Side-chain changes in a minibinder for an NHLP leader peptide family natural product

The target is an NHLP leader peptide family natural product from Gammaproteobacteria.

Target sequence: MPLHENWQKMSSELHRVIAQAWLEPDFAEKLKKDPKTTITEFTNGDVFFAEGERVEVDATTFSWRIVQAQDNPLEAVTVIPVPPKPADVTTEELKQWAEEDNGEFSRRFKASCC

Starting minibinder: SSEKEVERELRRAIRSLLREDKEFAKELDNEELLNFLIYKMYKTMSRKRFMRILKYIVNISEEQRQEIYRFMREVLAEQ

Predicted complex (target, then binder):
Amino acid sequence: MPLHENWQKMSSELHRVIAQAWLEPDFAEKLKKDPKTTITEFTNGDVFFAEGERVEVDATTFSWRIVQAQDNPLEAVTVIPVPPKPADVTTEELKQWAEEDNGEFSRRFKASCC
Amino acid sequence: SSEKEVERELRRAIRSLLREDKEFAKELDNEELLNFLIYKMYKTMSRKRFMRILKYIVNISEEQRQEIYRFMREVLAEQ
């Protein structure tokens, strides 16, 4: 199976995570404090991370990516985008996107993976 | 010398990893394509090999980065 399907699935699930963080402030706080557990639980394990894997959130981008850790150049960090909520999204749109990514998130925002 | 060896490793990885996903990869812009490649390397390589290549990618000049983009497009155009 080609890895691009896994990459698209991860990206789609991360769109749902972003929408949920915009919808629910308590979720957003949990995500900042413990992104690995929060994402794994919200996606019912469809997105998961290895035990030693470092995951951090970043409010300045719409794109998830893998970068070199700042405090240890021998480690990689998966960066999860959690940008500020745009002013022009409605609660109904957020509820829909949090339940299922229908592609509209990517078309409306410049998310990296679609 | 070591830097040239890592560049050769990256070029080999580009050939081997992007072949499986040519149709999908062609639709990505250059930055997305590089991120997709990094993801594939992360999932398929040993940690030591991956980190060596990642370190090279984050430290190259913009000119070298554009050369990598051109090479990725050449590979996607093969066959």

Every structure and binding outcome here is a prediction, with no laboratory measurement behind it.

1. We begin with p.Lys43Leu, and predicted affinity decreases sharply against the starting design, our reference. The binder's Lys43, in helix 3, rests against target Leu3, which the leucine only grazes. Binder Leu28 also leaves target Trp7, and a new salt bridge from binder Asp29 to target Lys110 apparently cannot compensate.

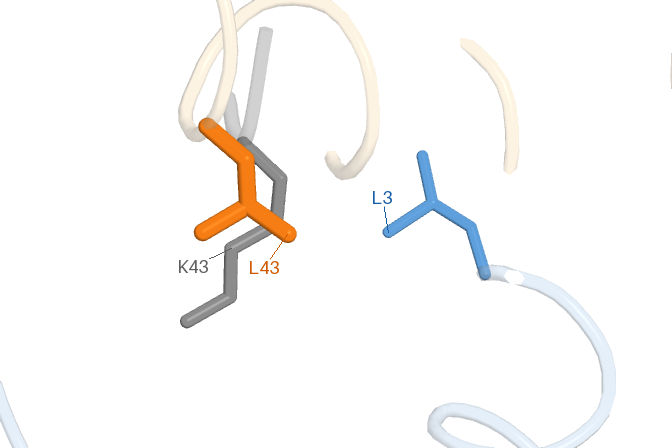
The p.Lys43Leu change beside target Leu3, with the old side chain gray, the new one orange and the target residue blue. Throughout, dashed lines are the polar contacts of just the one model drawn; the discussion ignores those that don't recur across predictions.

2. With p.Phe24Met, the modelled interaction probably gets weaker, so the reference stands. Either side chain reaches from binder helix 2 to target His4, Trp7 and Gln8. The contacts do not explain the difference, though a rigid aromatic ring may fit this patch better than a flexible chain.

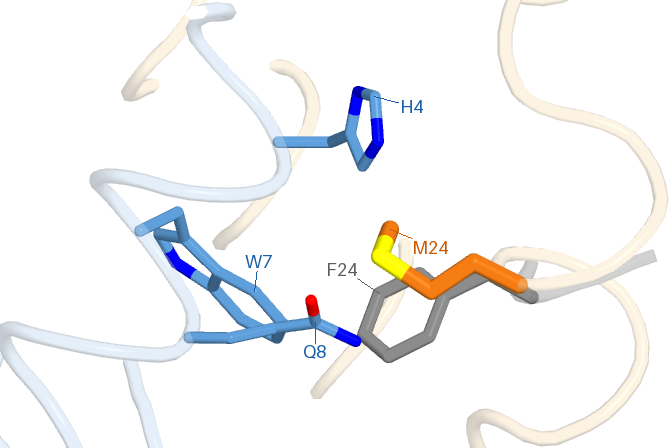
The p.Phe24Met change with target His4, Trp7 and Gln8.

3. The pair p.Glu20Ile/p.Met51Ile is predicted to diminish binding greatly. In the reference, binder Glu20 has no lasting partner, while Met51 in helix 4 lies along target Leu74, Glu75 and Ala76. The variant cannot be placed reliably on the target. A branched isoleucine might fit poorly where methionine lay, but we cannot separate the two changes, and neither is kept.

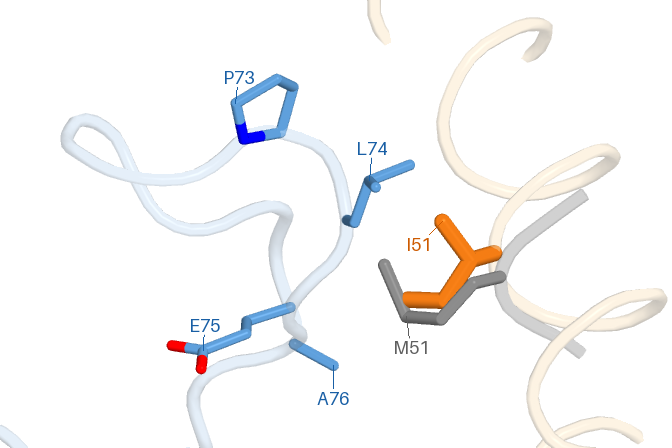
The p.Met51Ile change with target Pro73, Leu74, Glu75 and Ala76.

4. Next, p.Phe24Leu/p.Leu28Met is computed to be highly unfavorable. Both original binder residues lean on target Trp7; now Leu24 just brushes it, and Met28 has no stable contact. Binder Asp21 and Phe36 also let go of target His4. Loosening this patch seems to outweigh new contacts from binder Tyr39 to target Met10 and binder Lys43 to target Glu53.

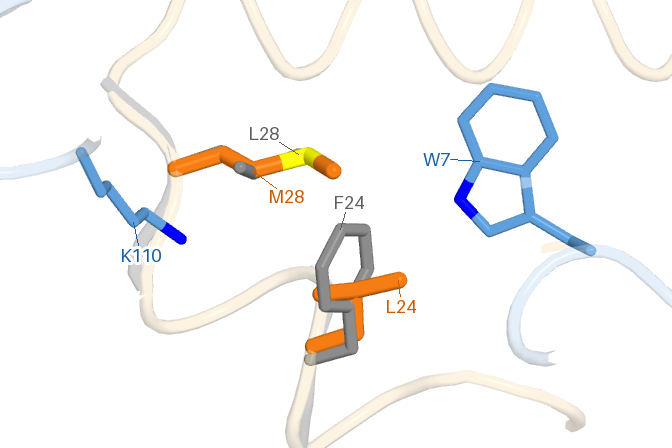
The p.Phe24Leu/p.Leu28Met changes with target Trp7 and Lys110, the old binder overlaid on the new pose.

5. Under p.Asp21Leu/p.Ile38Met, predicted affinity is essentially unchanged, and the reference stays. Binder position 21 trades its hydrogen bond with target His4 for nonpolar contact with Leu3, while binder position 38 loses target Ile66. Elsewhere, binder Glu20 and Phe36 reach target Leu3 and binder Asp29 pairs with target Lys110, but binder Tyr39 leaves target Trp7 and binder Tyr42 loses its hydrogen bond to target Glu53. Gains and losses plausibly cancel.

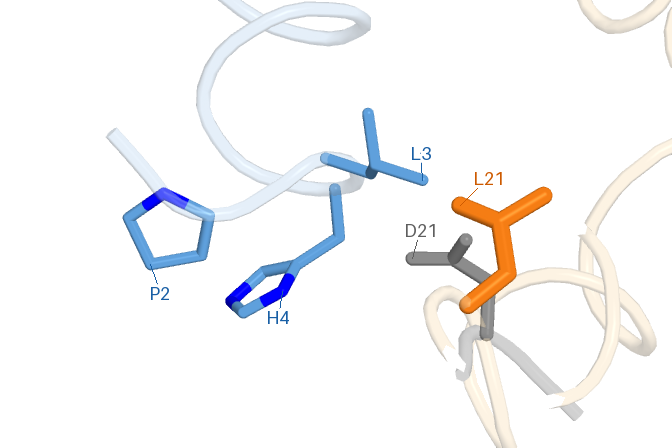
The p.Asp21Leu change with target Pro2, Leu3 and His4.

6. The modelled interaction gets weaker with p.Lys55Leu. Binder Lys55, in helix 4, only skims target Gln68, whereas leucine settles against it, so the contacts alone do not account for the result. Perhaps covering a polar amide with a side chain that cannot hydrogen-bond costs more than it returns.

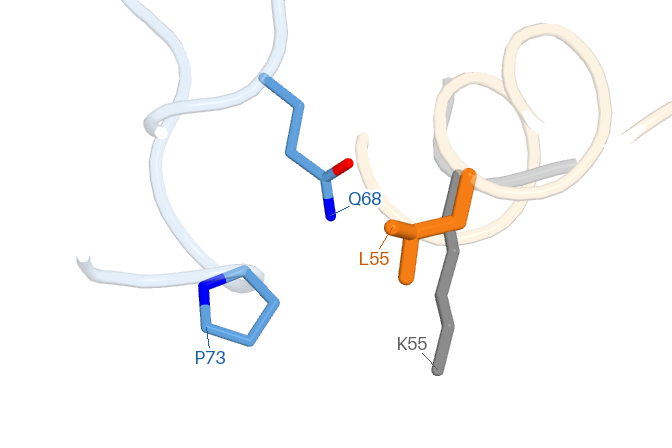
The p.Lys55Leu change with target Gln68 and Pro73.

7. For p.Asp21Phe, predicted affinity decreases steeply. Asp21, in a binder loop, lies against target His4 and hydrogen-bonds to it; with phenylalanine, no dependable arrangement of the complex emerges. Losing that bond may not be the whole story, since leucine was tolerated in trial 5 alongside another change. The larger ring may be hard to accommodate.

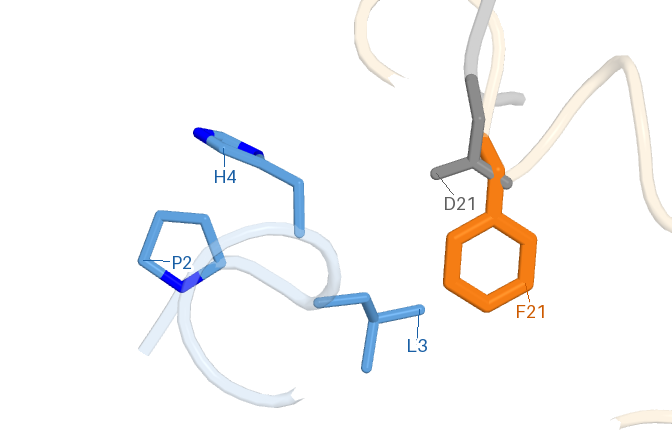
The p.Asp21Phe change near target Pro2, Leu3 and His4.

8. The combination p.Asp21Glu/p.Arg47Lys is computed to be unfavorable. Binder Glu21 preserves the contact and hydrogen bond with target His4. In binder helix 4, Arg47 lightly touches target Leu74 and Glu75, and lysine reaches only Leu74. Both charges are conserved, and such small differences offer no clear explanation.

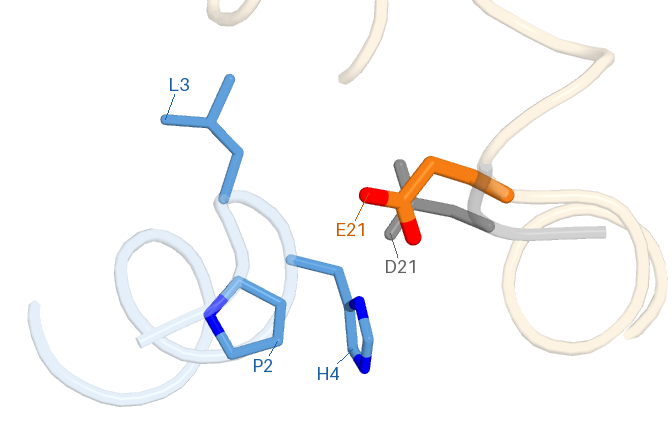
The p.Asp21Glu change beside target Pro2, Leu3 and His4.

9. We move to p.Glu32Leu/p.Tyr39Met, which is predicted to diminish binding. In binder helix 3, Tyr39 spans target Leu3, Trp7 and Trp64; methionine keeps Trp64 and finds Cys113, but gives up the other two. Binder position 32 exchanges target Ser112 for glancing contacts with Ser63 and Cys114. Reduced coverage of the target helix is a plausible cause, though either change could contribute.

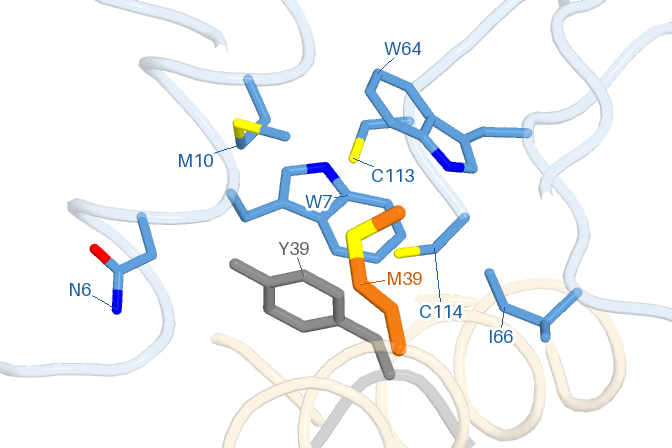
The p.Tyr39Met change among target residues including Trp7, Trp64 and Cys113.

10. With p.Tyr39Ser/p.Lys55Leu, the modelled interaction gets much weaker. The binder's small Ser39 meets only target Cys114, and binder Leu55 again sits against target Gln68. Binder Asp21 also loses target His4, and binder Phe24 loses target Gln8. Because p.Lys55Leu alone cost less, removing the tyrosine ring from its hydrophobic neighbors probably adds to the damage.

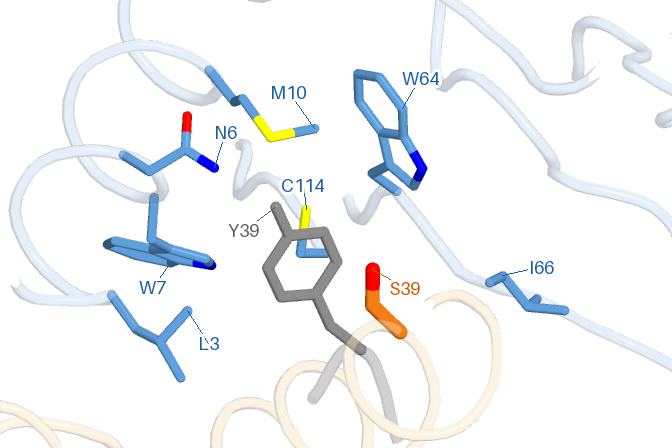
The p.Tyr39Ser change among target residues including Leu3, Trp7, Trp64 and Cys114.

11. Predicted affinity decreases with p.Ile38Thr/p.Thr44Ser, both in binder helix 3. Thr38 still meets target Ile66, while Ser44 loses a faint contact with target Leu3. Despite gains such as a hydrogen bond from binder Asn35 to the target Trp64 backbone, binder Leu28 and Leu54 release target Trp7 and Gln68, respectively. A hydroxyl may suit nonpolar Ile66 poorly, but this trial does not isolate that effect.

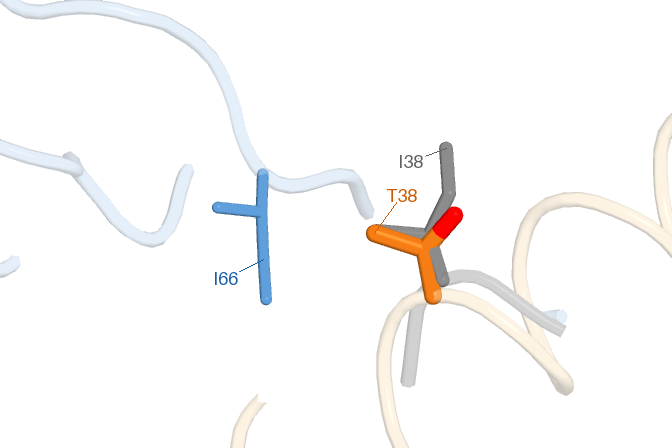
The p.Ile38Thr change with target Ile66.

12. The change p.Val58Ala is predicted to boost binding greatly, and this design becomes the reference. Alanine, in binder helix 4, keeps valine's contact with target Gln68, and binder Leu54, a turn away, now reaches target Ala76. The smaller side chain may let the helix settle closer to the target's strands. Alanine also favors helices more than valine does, which could help.

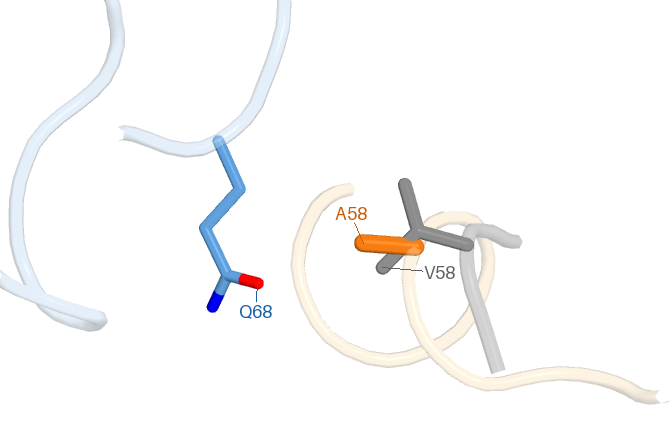
The p.Val58Ala change with target Gln68.

13. Against this reference, p.Phe36His/p.Phe50Leu is computed to be strongly unfavorable. Binder Phe36 had rested on target His4 and Trp7, and binder Phe50 on target Ile66; the variant has no trustworthy placement. Making one ring polar and replacing the other with a smaller side chain may erode hydrophobic packing, though their shares are unknown.

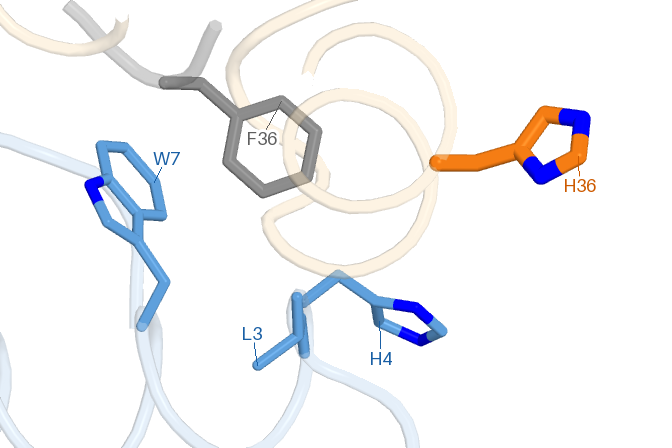
The p.Phe36His change with target Leu3, His4 and Trp7, the variant overlaid on the earlier design's pose.

14. After p.Tyr42Thr/p.Met51Phe, the modelled interaction gets far weaker. In the reference, binder Tyr42 contacts target Ile66, and binder Met51 follows target Leu74 through Ala76. The variant's position is too uncertain to read new contacts. Threonine might be too short, or phenylalanine too bulky; both are set aside.

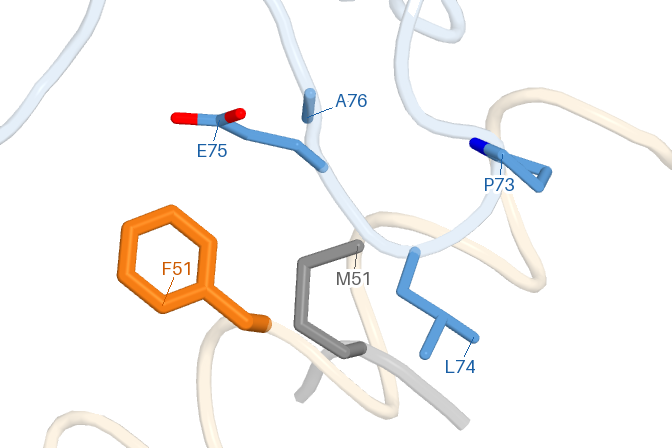
The p.Met51Phe change with target Pro73, Leu74, Glu75 and Ala76.

15. The change p.Ile38Val is computed to be about neutral, so the reference keeps isoleucine. Both binder side chains contact target Ile66, suggesting that the extra carbon matters little. Valine resembles the threonine of trial 11 in shape but is nonpolar, which hints at a preference without proving it.

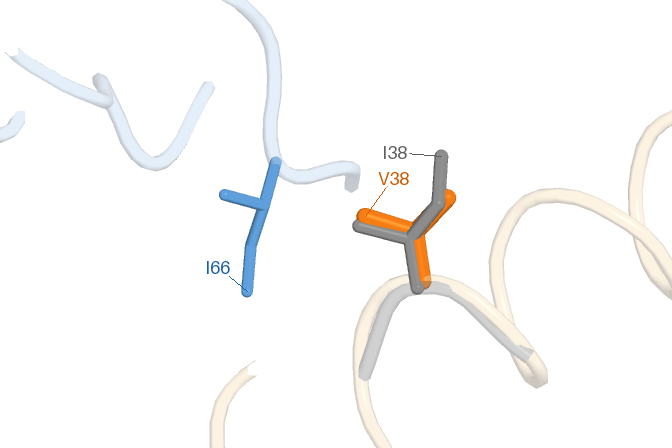
The p.Ile38Val change beside target Ile66.

16. With p.Tyr42Arg/p.Lys43Leu, predicted affinity increases, and both changes join Ala58 in the reference. The binder shifts on the target. Its position 42 leaves target Ile66, and the arginine lies against target Phe48 and Phe49 while forming a salt bridge with Glu53. Binder Leu43 contacts target Leu3 as lysine did, and adds Phe48. Binder Glu31 gains a hydrogen bond to target Ser63 and a salt bridge to target Arg65, and binder Asn35 bonds to the target Trp64 backbone. In exchange, binder Tyr39 loses target Trp64, and binder Arg47 and Met51 lose target Leu74. Recall that p.Lys43Leu alone was very costly in trial 1. Leucine may need this shifted setting, with target Phe48 in reach, but neither change can be credited separately.

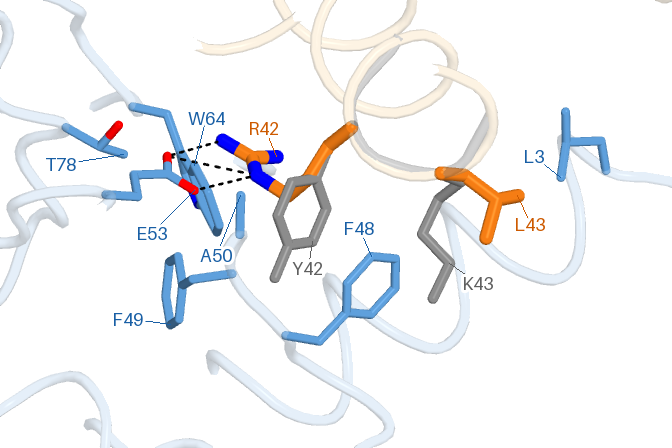
The p.Tyr42Arg/p.Lys43Leu changes with target residues including Leu3, Phe48, Phe49 and Glu53, the old binder overlaid on the new pose.

17. The change p.Arg47Lys leaves predicted affinity about level, and the reference is retained. Binder Arg47 now lies against target Glu51, as does lysine in its place. Either long, positive side chain seems acceptable beside this acidic loop residue.

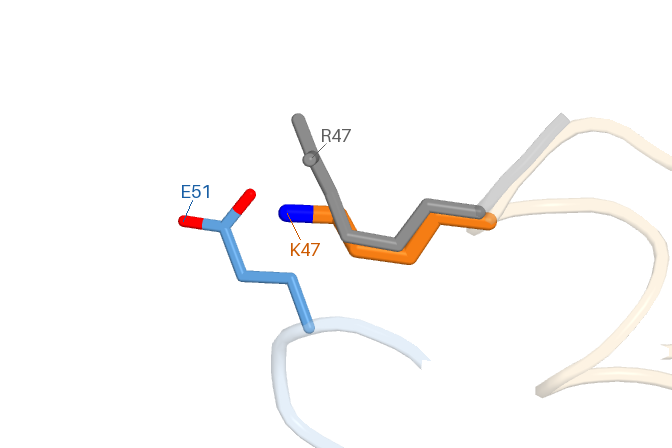
The p.Arg47Lys change with target Glu51.

The best design overall carries p.Tyr42Arg/p.Lys43Leu/p.Val58Ala. Its interface is confidently modelled, and its predicted binding is much stronger than that of the start.

Final sequence: SSEKEVERELRRAIRSLLREDKEFAKELDNEELLNFLIYKMRLTMSRKRFMRILKYIANISEEQRQEIYRFMREVLAEQ

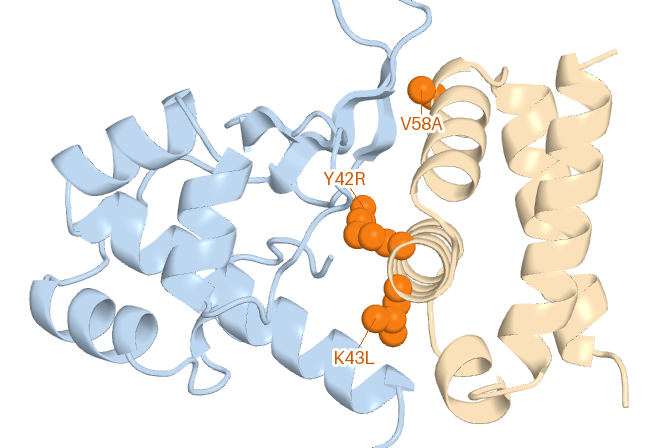
The whole final complex, with the target pale blue, the binder pale orange and the side chains that differ from the start as orange spheres.

So what does this target want from a binder? Over the target helix bearing Leu3, His4 and Trp7, the predictions favor an aromatic and nonpolar cluster of binder Phe24, Leu28, Phe36 and Tyr39, with Asp21 hydrogen-bonding at its edge. At the target loop containing Phe48, Phe49 and Glu53, they favor binder Arg42 and Leu43 together, a long cation beside a hydrophobic side chain. In that arrangement, binder Glu31 and Asn35 supply polar partners for target Ser63 through Arg65. Along the target strand from Ile66 to Gln68, they favor a small residue at binder position 58, where alanine gives the only gain traced to a single change, and they accept isoleucine or valine at 38.

The predictions argue against phenylalanine at binder position 21, leucine at 55, and leucine at 43 on its own. They also disfavor the variants that replace the cluster's aromatic residues or binder Met51, although most of that evidence comes from paired changes. Added hydrophobicity appears to be favored only where the target offers it a matching surface.